Scientist: The target is a DUF5666 domain-containing protein from Streptomyces: MTARQSLTEAVQRAASRAVAQEAPGWLIATVTATYADGTVDIATSRGPVEKVRRLKSYSTPAVGDMVKVDYNSDGNWIVAGSLATS

The starting binder is an antibody Fv: VH: QITLKESGPTLVKPTQTLTLTCTFSGFSLGLDRVGISWIRQPPGKALEWLALIPGGDAGSNNPSLKSRLTVTKDTSKNQVVLTMTNMDPVDTATYYCARGVSRIGFGYWGQGTLVTVSS VL: DIQMTQSPSSLSTSVGDRVTITCRASQGVTKLLAWYQQKPGKAPKLLIYEASKLQSGVASRFSGSGSGTDFTFTISSLQPEDVATYFCQQLGYTPWTFGQGTKLEIK

Co-folded model of the target and the binder:
Amino acid sequence: MTARQSLTEAVQRAASRAVAQEAPGWLIATVTATYADGTVDIATSRGPVEKVRRLKSYSTPAVGDMVKVDYNSDGNWIVAGSLATS
Amino acid sequence: QITLKESGPTLVKPTQTLTLTCTFSGFSLGLDRVGISWIRQPPGKALEWLALIPGGDAGSNNPSLKSRLTVTKDTSKNQVVLTMTNMDPVDTATYYCARGVSRIGFGYWGQGTLVTVSS
Amino acid sequence: DIQMTQSPSSLSTSVGDRVTITCRASQGVTKLLAWYQQKPGKAPKLLIYEASKLQSGVASRFSGSGSGTDFTFTISSLQPEDVATYFCQQLGYTPWTFGQGTKLEIK
């Protein structure tokens, strides 16, 4: 976890410095923490990301939710919503 | 049939490291809302959540214990391992592993193992 | 951390009586609240999830209600096998926290 987290942070910093060069995208993640300030932590295939904002339509975040996460070349990371379970 | 079972030492001296193994069957850890948590209960006291291992690589720990806890998984053996350093008599508790589902809580628990920390 | 306060801490009542136990969260947890039963020497058993939904295989005399900060757990007609400690758990914010429990006995 610590080495993977450090690599994720390095990748995020490099992406911020090269903002105009990297295409927007999305990924699937699992919520690992929920906070009263409205943010969540997520686990992605590219490593953990902490304190990610979420859309208001994702109104009741819960640990264990599988979520779609959008990111863009400006370094914005947003949890767009949880996947349906039924 | 979903089952979980805790194994490891039942007596640990102060300052030693505790290692507990949760062996589970009847489900796989994946990315689909299921995780295993370690939860402890001191005699006569409330349950305390310690850590979560989801299906993915990253888990979460109770911040109050974060520096002392490591949780790892071995999916080939269906095992989750809790390591807790610098044990103290206040850590005496029954330790459970439990399967949780997002929004629901813990529907399946191991039988628990009492760990006593004393000289 | 969110404090979960249960009331009462213990309760002694008769078979057939209605039992009511409450939990109060120090911050709102929406409906992400579970209720458990625990008998001596045993692991907890999940009874109610999402404040009011009955877990599979749980008797219909158990029920729950509430949202936000105030939650209620009810046994409509107490049975001898219901002697246990009951406690709530919030799942709204990390770290997850549990109530201290209500010990239920029969007179």

Where do they meet?

Colleague: Along the target's strand from Thr32 to Tyr35, its loop from Thr60 to Val63, and the following strand from Gly64 to Met66. H: and L: mark the binder's heavy and light chains, numbered sequentially rather than by an antibody scheme; target residues have no prefix. Both the structures and the binding outcomes are computed, not measured.

Scientist: Is H:Leu31Ile likely to strengthen binding?

Colleague: No, it is probably neutral. Neither side chain keeps steady contact with the target from this CDR-H1 position. The starting design remains the baseline, the best design so far, on which each candidate is built and against which it is judged.

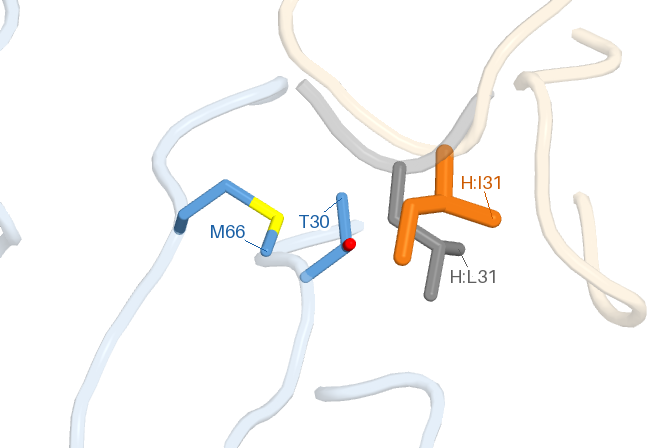
H:Leu31Ile near Thr30 and Met66, with the old side chain gray, the new one orange and target residues blue. Here and below, any dashes link polar atoms that lie close in one sampled model; the text goes by what most predictions agree on, which may be fewer bonds.

Scientist: What happens to binding with H:Arg33Gln and L:Leu32Thr?

Colleague: It likely goes down, so both are dropped. In the baseline, H:Arg33 rests against Thr85, and L:Leu32 in CDR-L1 grazes Pro61 and Ala62. A smaller, more polar threonine may suit that nonpolar patch poorly, but the candidate has no reliable pose, and neither mutation can be blamed alone.

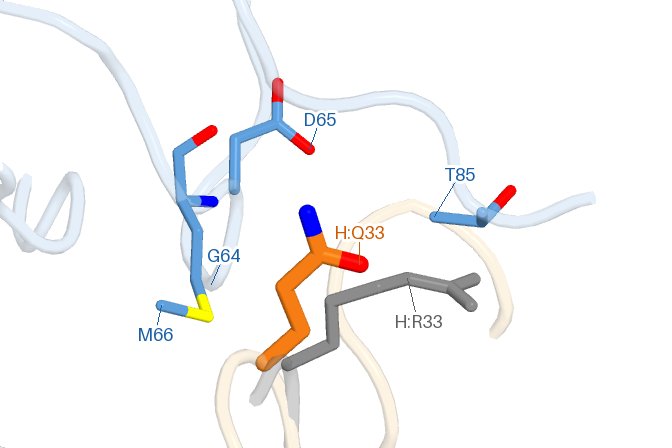
H:Arg33Gln overlaid on the baseline pose, near Gly64, Asp65, Met66 and Thr85.

Scientist: With H:Ser102Met, is binding tightened or loosened?

Colleague: Loosened, by the look of the prediction, so serine stays. From CDR-H3 it hydrogen-bonds to Asp65 and the Val63 backbone while lying against Gly64. Methionine's placement is uncertain, but it lacks the hydroxyl and is probably too long to sit so near the target's backbone.

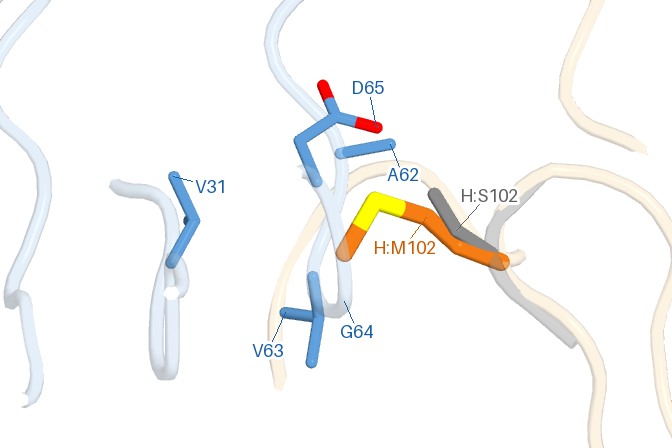
H:Ser102Met overlaid on the baseline pose, near Val63, Gly64 and Asp65.

Scientist: True or false: with L:Tyr93Phe and L:Thr94Ser, the candidate no longer binds as well as the baseline.

Colleague: True, it is predicted to bind less well, and neither is kept. In CDR-L3, L:Tyr93 lies against Tyr35 and Ala36, while L:Thr94 touches Ala33 and hydrogen-bonds twice with the Thr34 backbone. The mutations remove a hydroxyl and a methyl, respectively; without a dependable pose, it is unclear which matters.

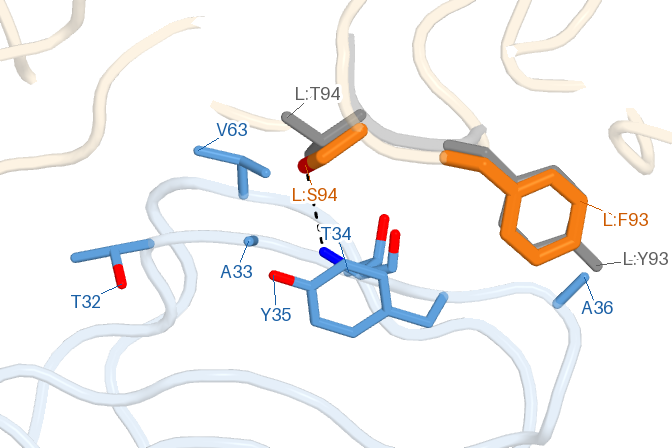
L:Tyr93Phe and L:Thr94Ser beside the target stretch from Thr32 to Ala36.

Scientist: Would you keep or drop H:Gly59Lys with L:Tyr93Trp?

Colleague: Keep the pair as the new baseline; predicted binding improves greatly. L:Trp93 retains Tyr35 and Ala36 and also reaches Thr34 and Pro61, its larger ring bridging strand and loop. H:Lys59 in CDR-H2 only brushes Thr32, where glycine has no steady contact. Elsewhere, L:Leu32 settles against Ala62 and H:Ala58 eases off Ala43. The contacts suggest tryptophan contributes more, but the mutations come together and share the credit.

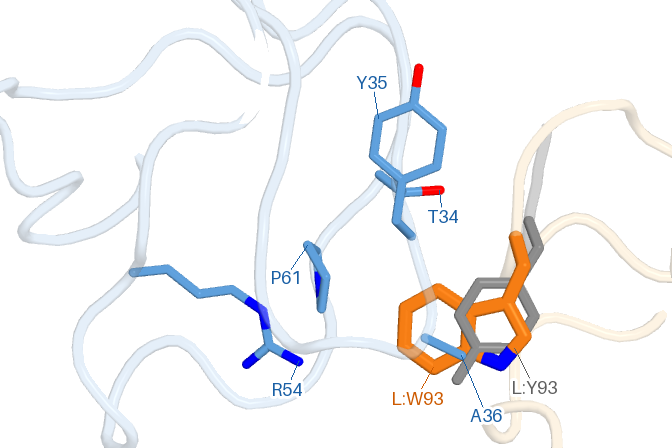
L:Tyr93Trp with Thr34, Tyr35, Ala36, Arg54 and Pro61.

Scientist: Is H:Gly100Phe likely to strengthen binding?

Colleague: Yes, likely, and it joins the baseline. Glycine offers no steady contact from this CDR-H3 position, whereas the ring just reaches Val63. H:Ser102 loses its hydrogen bond to Asp65, so contacts alone hardly explain the gain. A hydrophobic side chain may fill space or steady the loop.

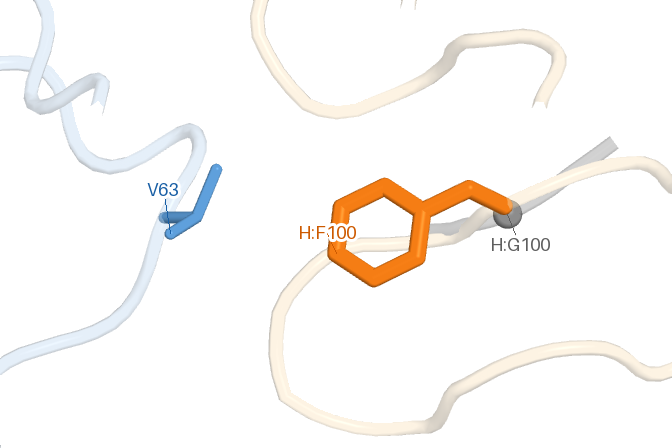
H:Gly100Phe beside Val63.

Scientist: What happens to binding with H:Arg103Ser and L:Trp96Ile?

Colleague: It likely falls sharply, so the baseline stands. H:Arg103 in CDR-H3 forms a salt bridge with Asp65, hydrogen-bonds to the Thr60 backbone and leans on Ala62. Short, uncharged serine merely skims Ala62 and Asp65. In CDR-L3, isoleucine loses tryptophan's contact with Val63. H:Leu52, H:Ser60 and H:Ser102 gain contacts, but apparently too little to offset the combined losses.

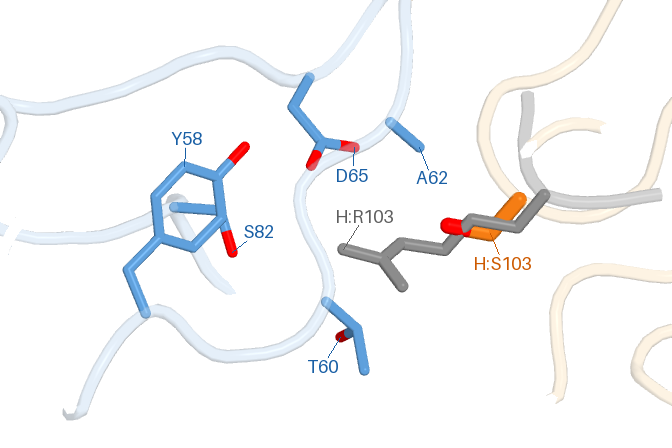
H:Arg103Ser with Tyr58, Thr60, Ala62, Asp65 and Ser82.

Scientist: Do H:Ser102Phe and L:Trp96Met tighten or loosen binding?

Colleague: They loosen it greatly in the prediction, and both are dropped. No trustworthy pose emerges. Phenylalanine cannot make serine's hydrogen bond to Val63 and may crowd Gly64, while flexible methionine replaces the flat ring covering Val63. Either could hurt.

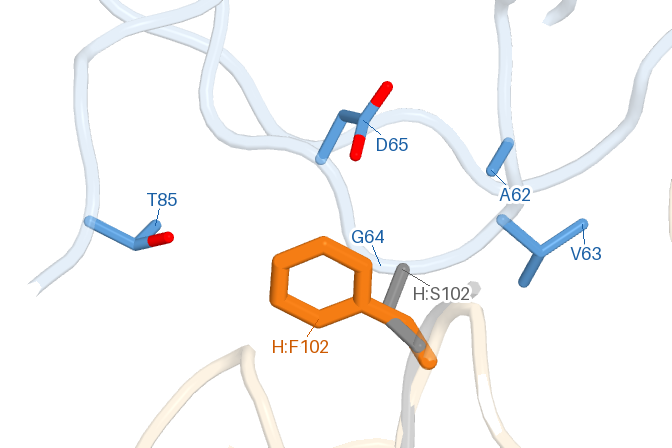
H:Ser102Phe near Ala62, Val63, Gly64 and Asp65.

Scientist: True or false: with L:Lys31His, the candidate binds less well than the baseline.

Colleague: False; it is expected to bind about as well. Histidine in CDR-L1 rests against Thr60, which lysine only grazes, but the closer contact seems to add little. Lysine stays.

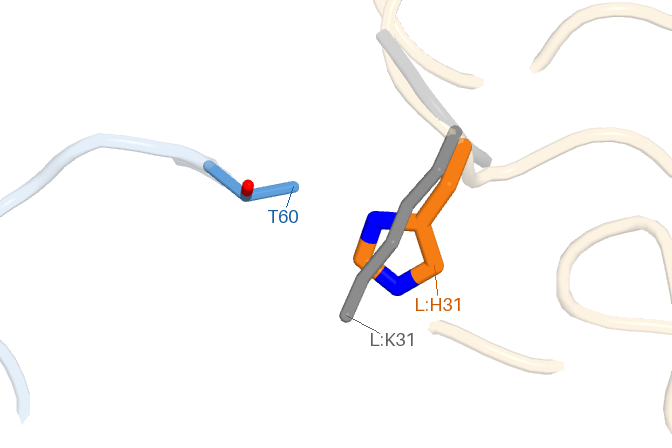
L:Lys31His beside Thr60.

Scientist: Would you keep H:Arg33Thr or drop it?

Colleague: Either way; predicted binding hardly shifts, so arginine remains. In this baseline it only skims Gly64 and Thr85 from CDR-H1, and threonine still skims Gly64. The long, charged side chain appears dispensable.

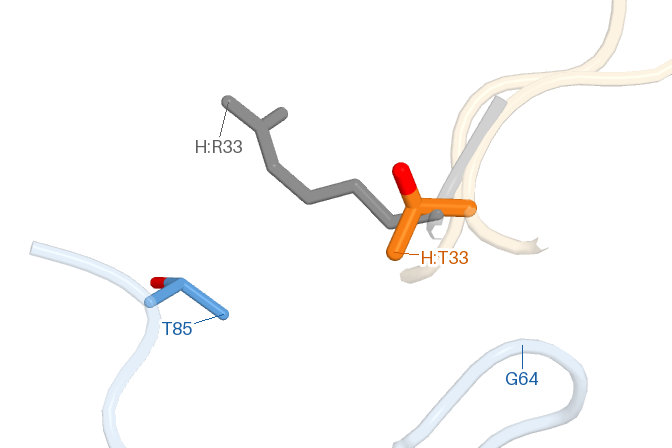
H:Arg33Thr near Gly64 and Thr85.

Scientist: Is H:Ala58Gln likely to strengthen binding?

Colleague: No, probably neutral, and alanine stays. It lightly touches Thr32 and Ala43 from CDR-H2, while glutamine presses against both and reaches Pro48. The cost of confining a flexible, polar side chain may cancel the added contact.

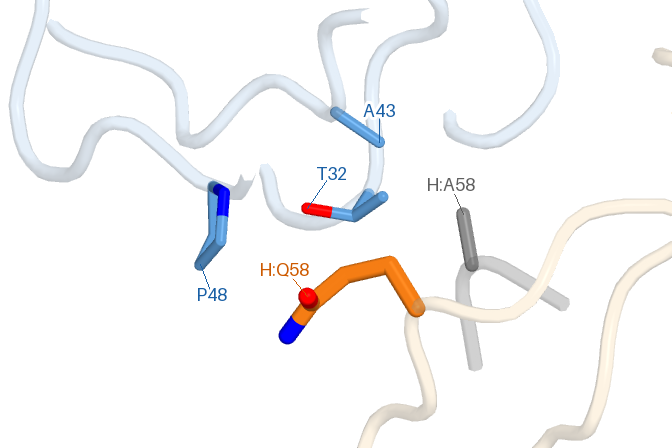
H:Ala58Gln with Thr32, Ala43 and Pro48.

Scientist: What happens to binding with H:Phe100Ile?

Colleague: It likely stays put, so phenylalanine remains. Isoleucine gives up the faint Val63 contact, while H:Ser60 settles against Thr32 and H:Ser102 regains its bond to Asp65. That fits the idea that hydrophobic bulk matters here more than an aromatic ring.

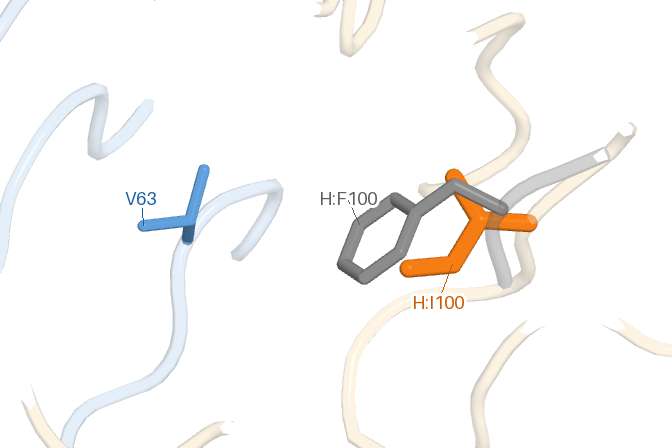
H:Phe100Ile beside Val63.

Scientist: With L:Trp96Tyr, is binding tightened or loosened?

Colleague: Seemingly neither, as modelled. Tyrosine still covers Val63 and adds a hydrogen bond to its backbone, while H:Pro54 meets Val63 and H:Ser60 rests on Thr32. The new bond may simply replace one to water. Either ring appears to serve, and tryptophan stays.

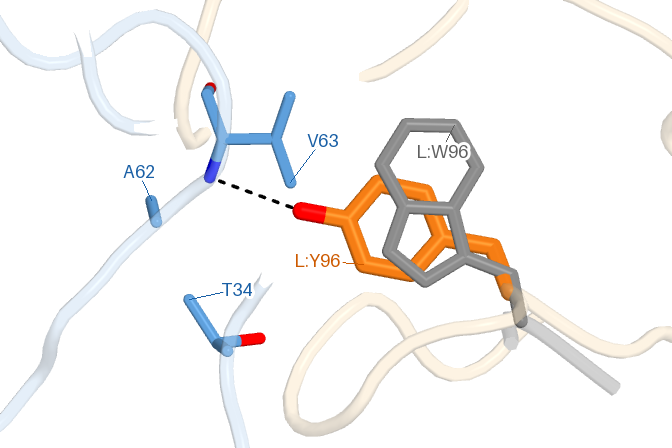
L:Trp96Tyr with Thr34, Ala62 and Val63.

Scientist: True or false: with H:Ser102Arg and L:Trp93Arg, binding falls short of the baseline.

Colleague: True, it is predicted to be far weaker, and both are dropped. The pose is unresolved, but arginine is probably too large for serine's place against Val63 and Gly64. It also seems a poor substitute for the broad ring spanning Thr34, Tyr35, Ala36 and Pro61. The two effects cannot be separated.

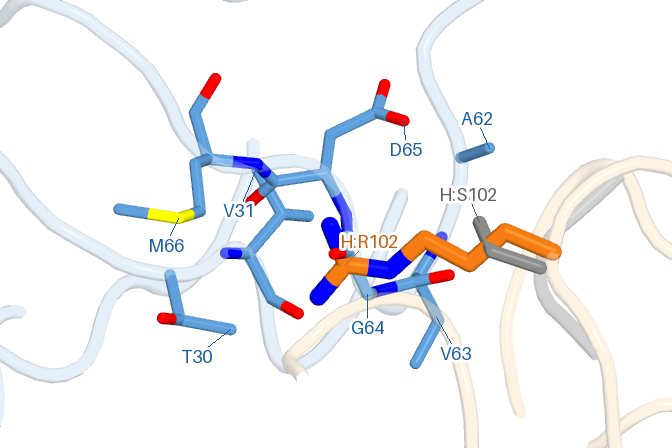
H:Ser102Arg overlaid on the baseline pose, near the target stretch from Ala62 to Met66.

Scientist: Would you keep or drop H:Leu52Gln with L:Leu32Tyr?

Colleague: Drop the pair; predicted binding suffers. Tyrosine keeps leucine's contacts with Thr60 and Ala62 and hydrogen-bonds to the Thr60 backbone, but H:Arg103 loses its own bond there, suggesting competition. In CDR-H2, glutamine grazes Val63 as leucine does, yet puts a polar group near a hydrophobic spot. Either mutation could be responsible.

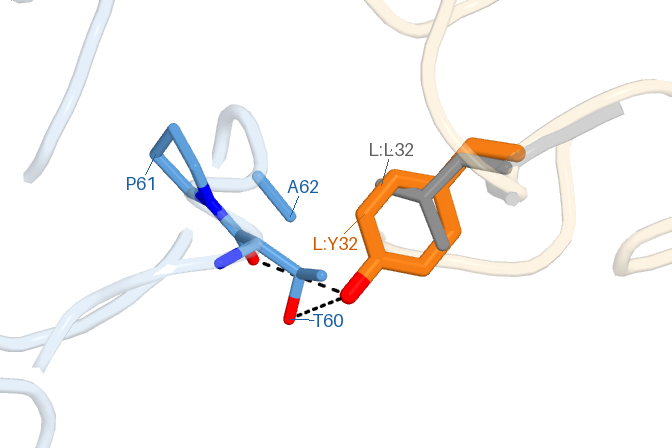
L:Leu32Tyr with Thr60, Pro61 and Ala62.

Scientist: Are H:Arg33Asn and L:Leu32Ile likely to strengthen binding?

Colleague: No, they are probably neutral, so the baseline holds. Isoleucine preserves leucine's nonpolar contact with Thr60 and Ala62. Asparagine still brushes Gly64 and gives up only a faint touch on Thr85.

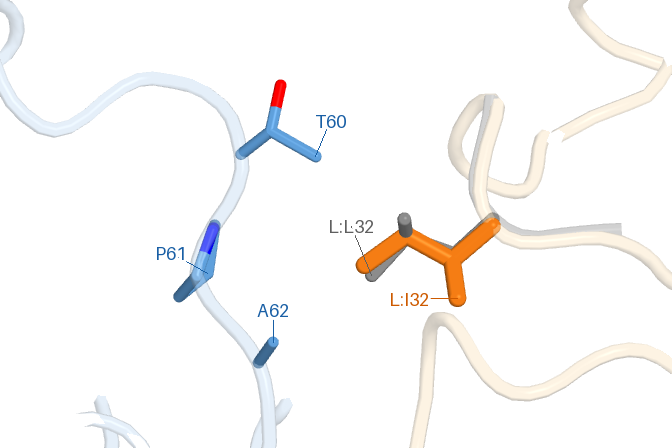
L:Leu32Ile with Thr60, Pro61 and Ala62.

Scientist: What happens to binding with H:Pro54Phe?

Colleague: It likely goes up, making this the new baseline. Proline has no steady target contact from CDR-H2, whereas phenylalanine lies across Thr30, Val63 and Gly64. Backbone hydrogen bonds also appear from H:Leu31 to Thr30 and from H:Arg33 to Gly64, and H:Ser60 rests on Thr32. The ring seems to fill a gap and help seat CDR-H1.

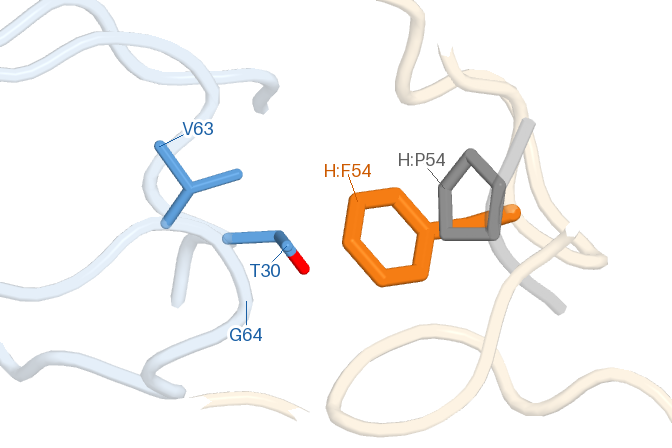
H:Pro54Phe with Thr30, Val63 and Gly64.

Scientist: With L:Thr94Ser and L:Trp96Phe, is binding tightened or loosened?

Colleague: Neither, going by the prediction, so they are not carried forward. Serine keeps the Ala33 contact and both hydrogen bonds to Thr34, suggesting threonine's methyl is optional in this baseline. Phenylalanine still lays a ring against Val63.

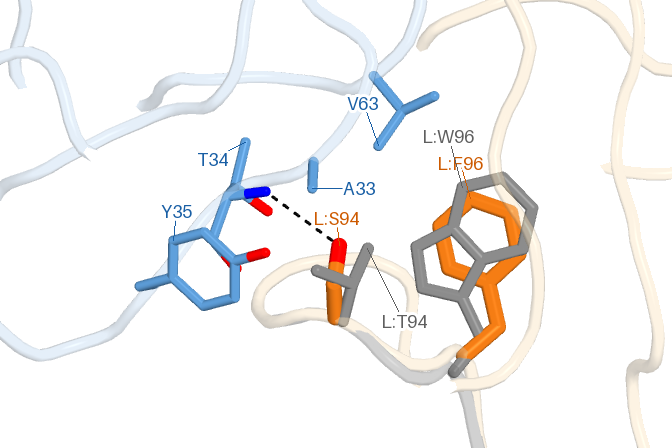
L:Thr94Ser and L:Trp96Phe with Ala33, Thr34, Tyr35 and Val63.

Scientist: Which design comes out best overall?

Colleague: The one carrying H:Pro54Phe, H:Gly59Lys, H:Gly100Phe and L:Tyr93Trp. Its interface is modelled with confidence, and it is predicted to bind far better than the start: VH: QITLKESGPTLVKPTQTLTLTCTFSGFSLGLDRVGISWIRQPPGKALEWLALIFGGDAKSNNPSLKSRLTVTKDTSKNQVVLTMTNMDPVDTATYYCARFVSRIGFGYWGQGTLVTVSS VL: DIQMTQSPSSLSTSVGDRVTITCRASQGVTKLLAWYQQKPGKAPKLLIYEASKLQSGVASRFSGSGSGTDFTFTISSLQPEDVATYFCQQLGWTPWTFGQGTKLEIK

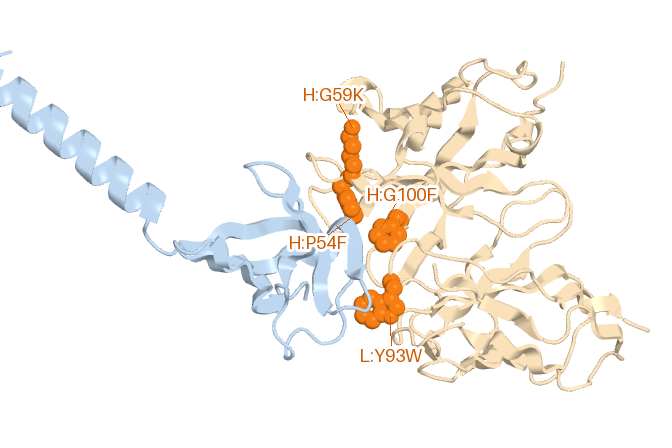
The whole final complex, with the target pale blue, the binder pale orange and side chains that differ from the start as orange spheres.

Scientist: So what does this target want from a binder?

Colleague: The predictions favor hydrophobic cover around Val63: phenylalanine at H:54, an aromatic ring at L:96, and bulk such as phenylalanine or isoleucine at H:100. They also favor tryptophan at L:93 bridging Tyr35 and Pro61, though its gain is seen only alongside H:Lys59, and leucine or isoleucine at L:32 against Thr60 and Ala62.

The favored polar contacts mostly engage the target's backbone: a small serine at H:102 for Val63, threonine or serine at L:94 for Thr34, and arginine at H:103 for Thr60, with its salt bridge to Asp65. The substitutions at H:31, H:58 and L:31, and threonine or asparagine at H:33, leave predicted binding about level, so extra contact alone is no guarantee of a gain.

The clearest thing to avoid is a large side chain at H:102. Paired mutations also argue, less directly, against losing H:Arg103, removing the rings at L:93 and L:96, or putting polar groups at L:32 and H:52.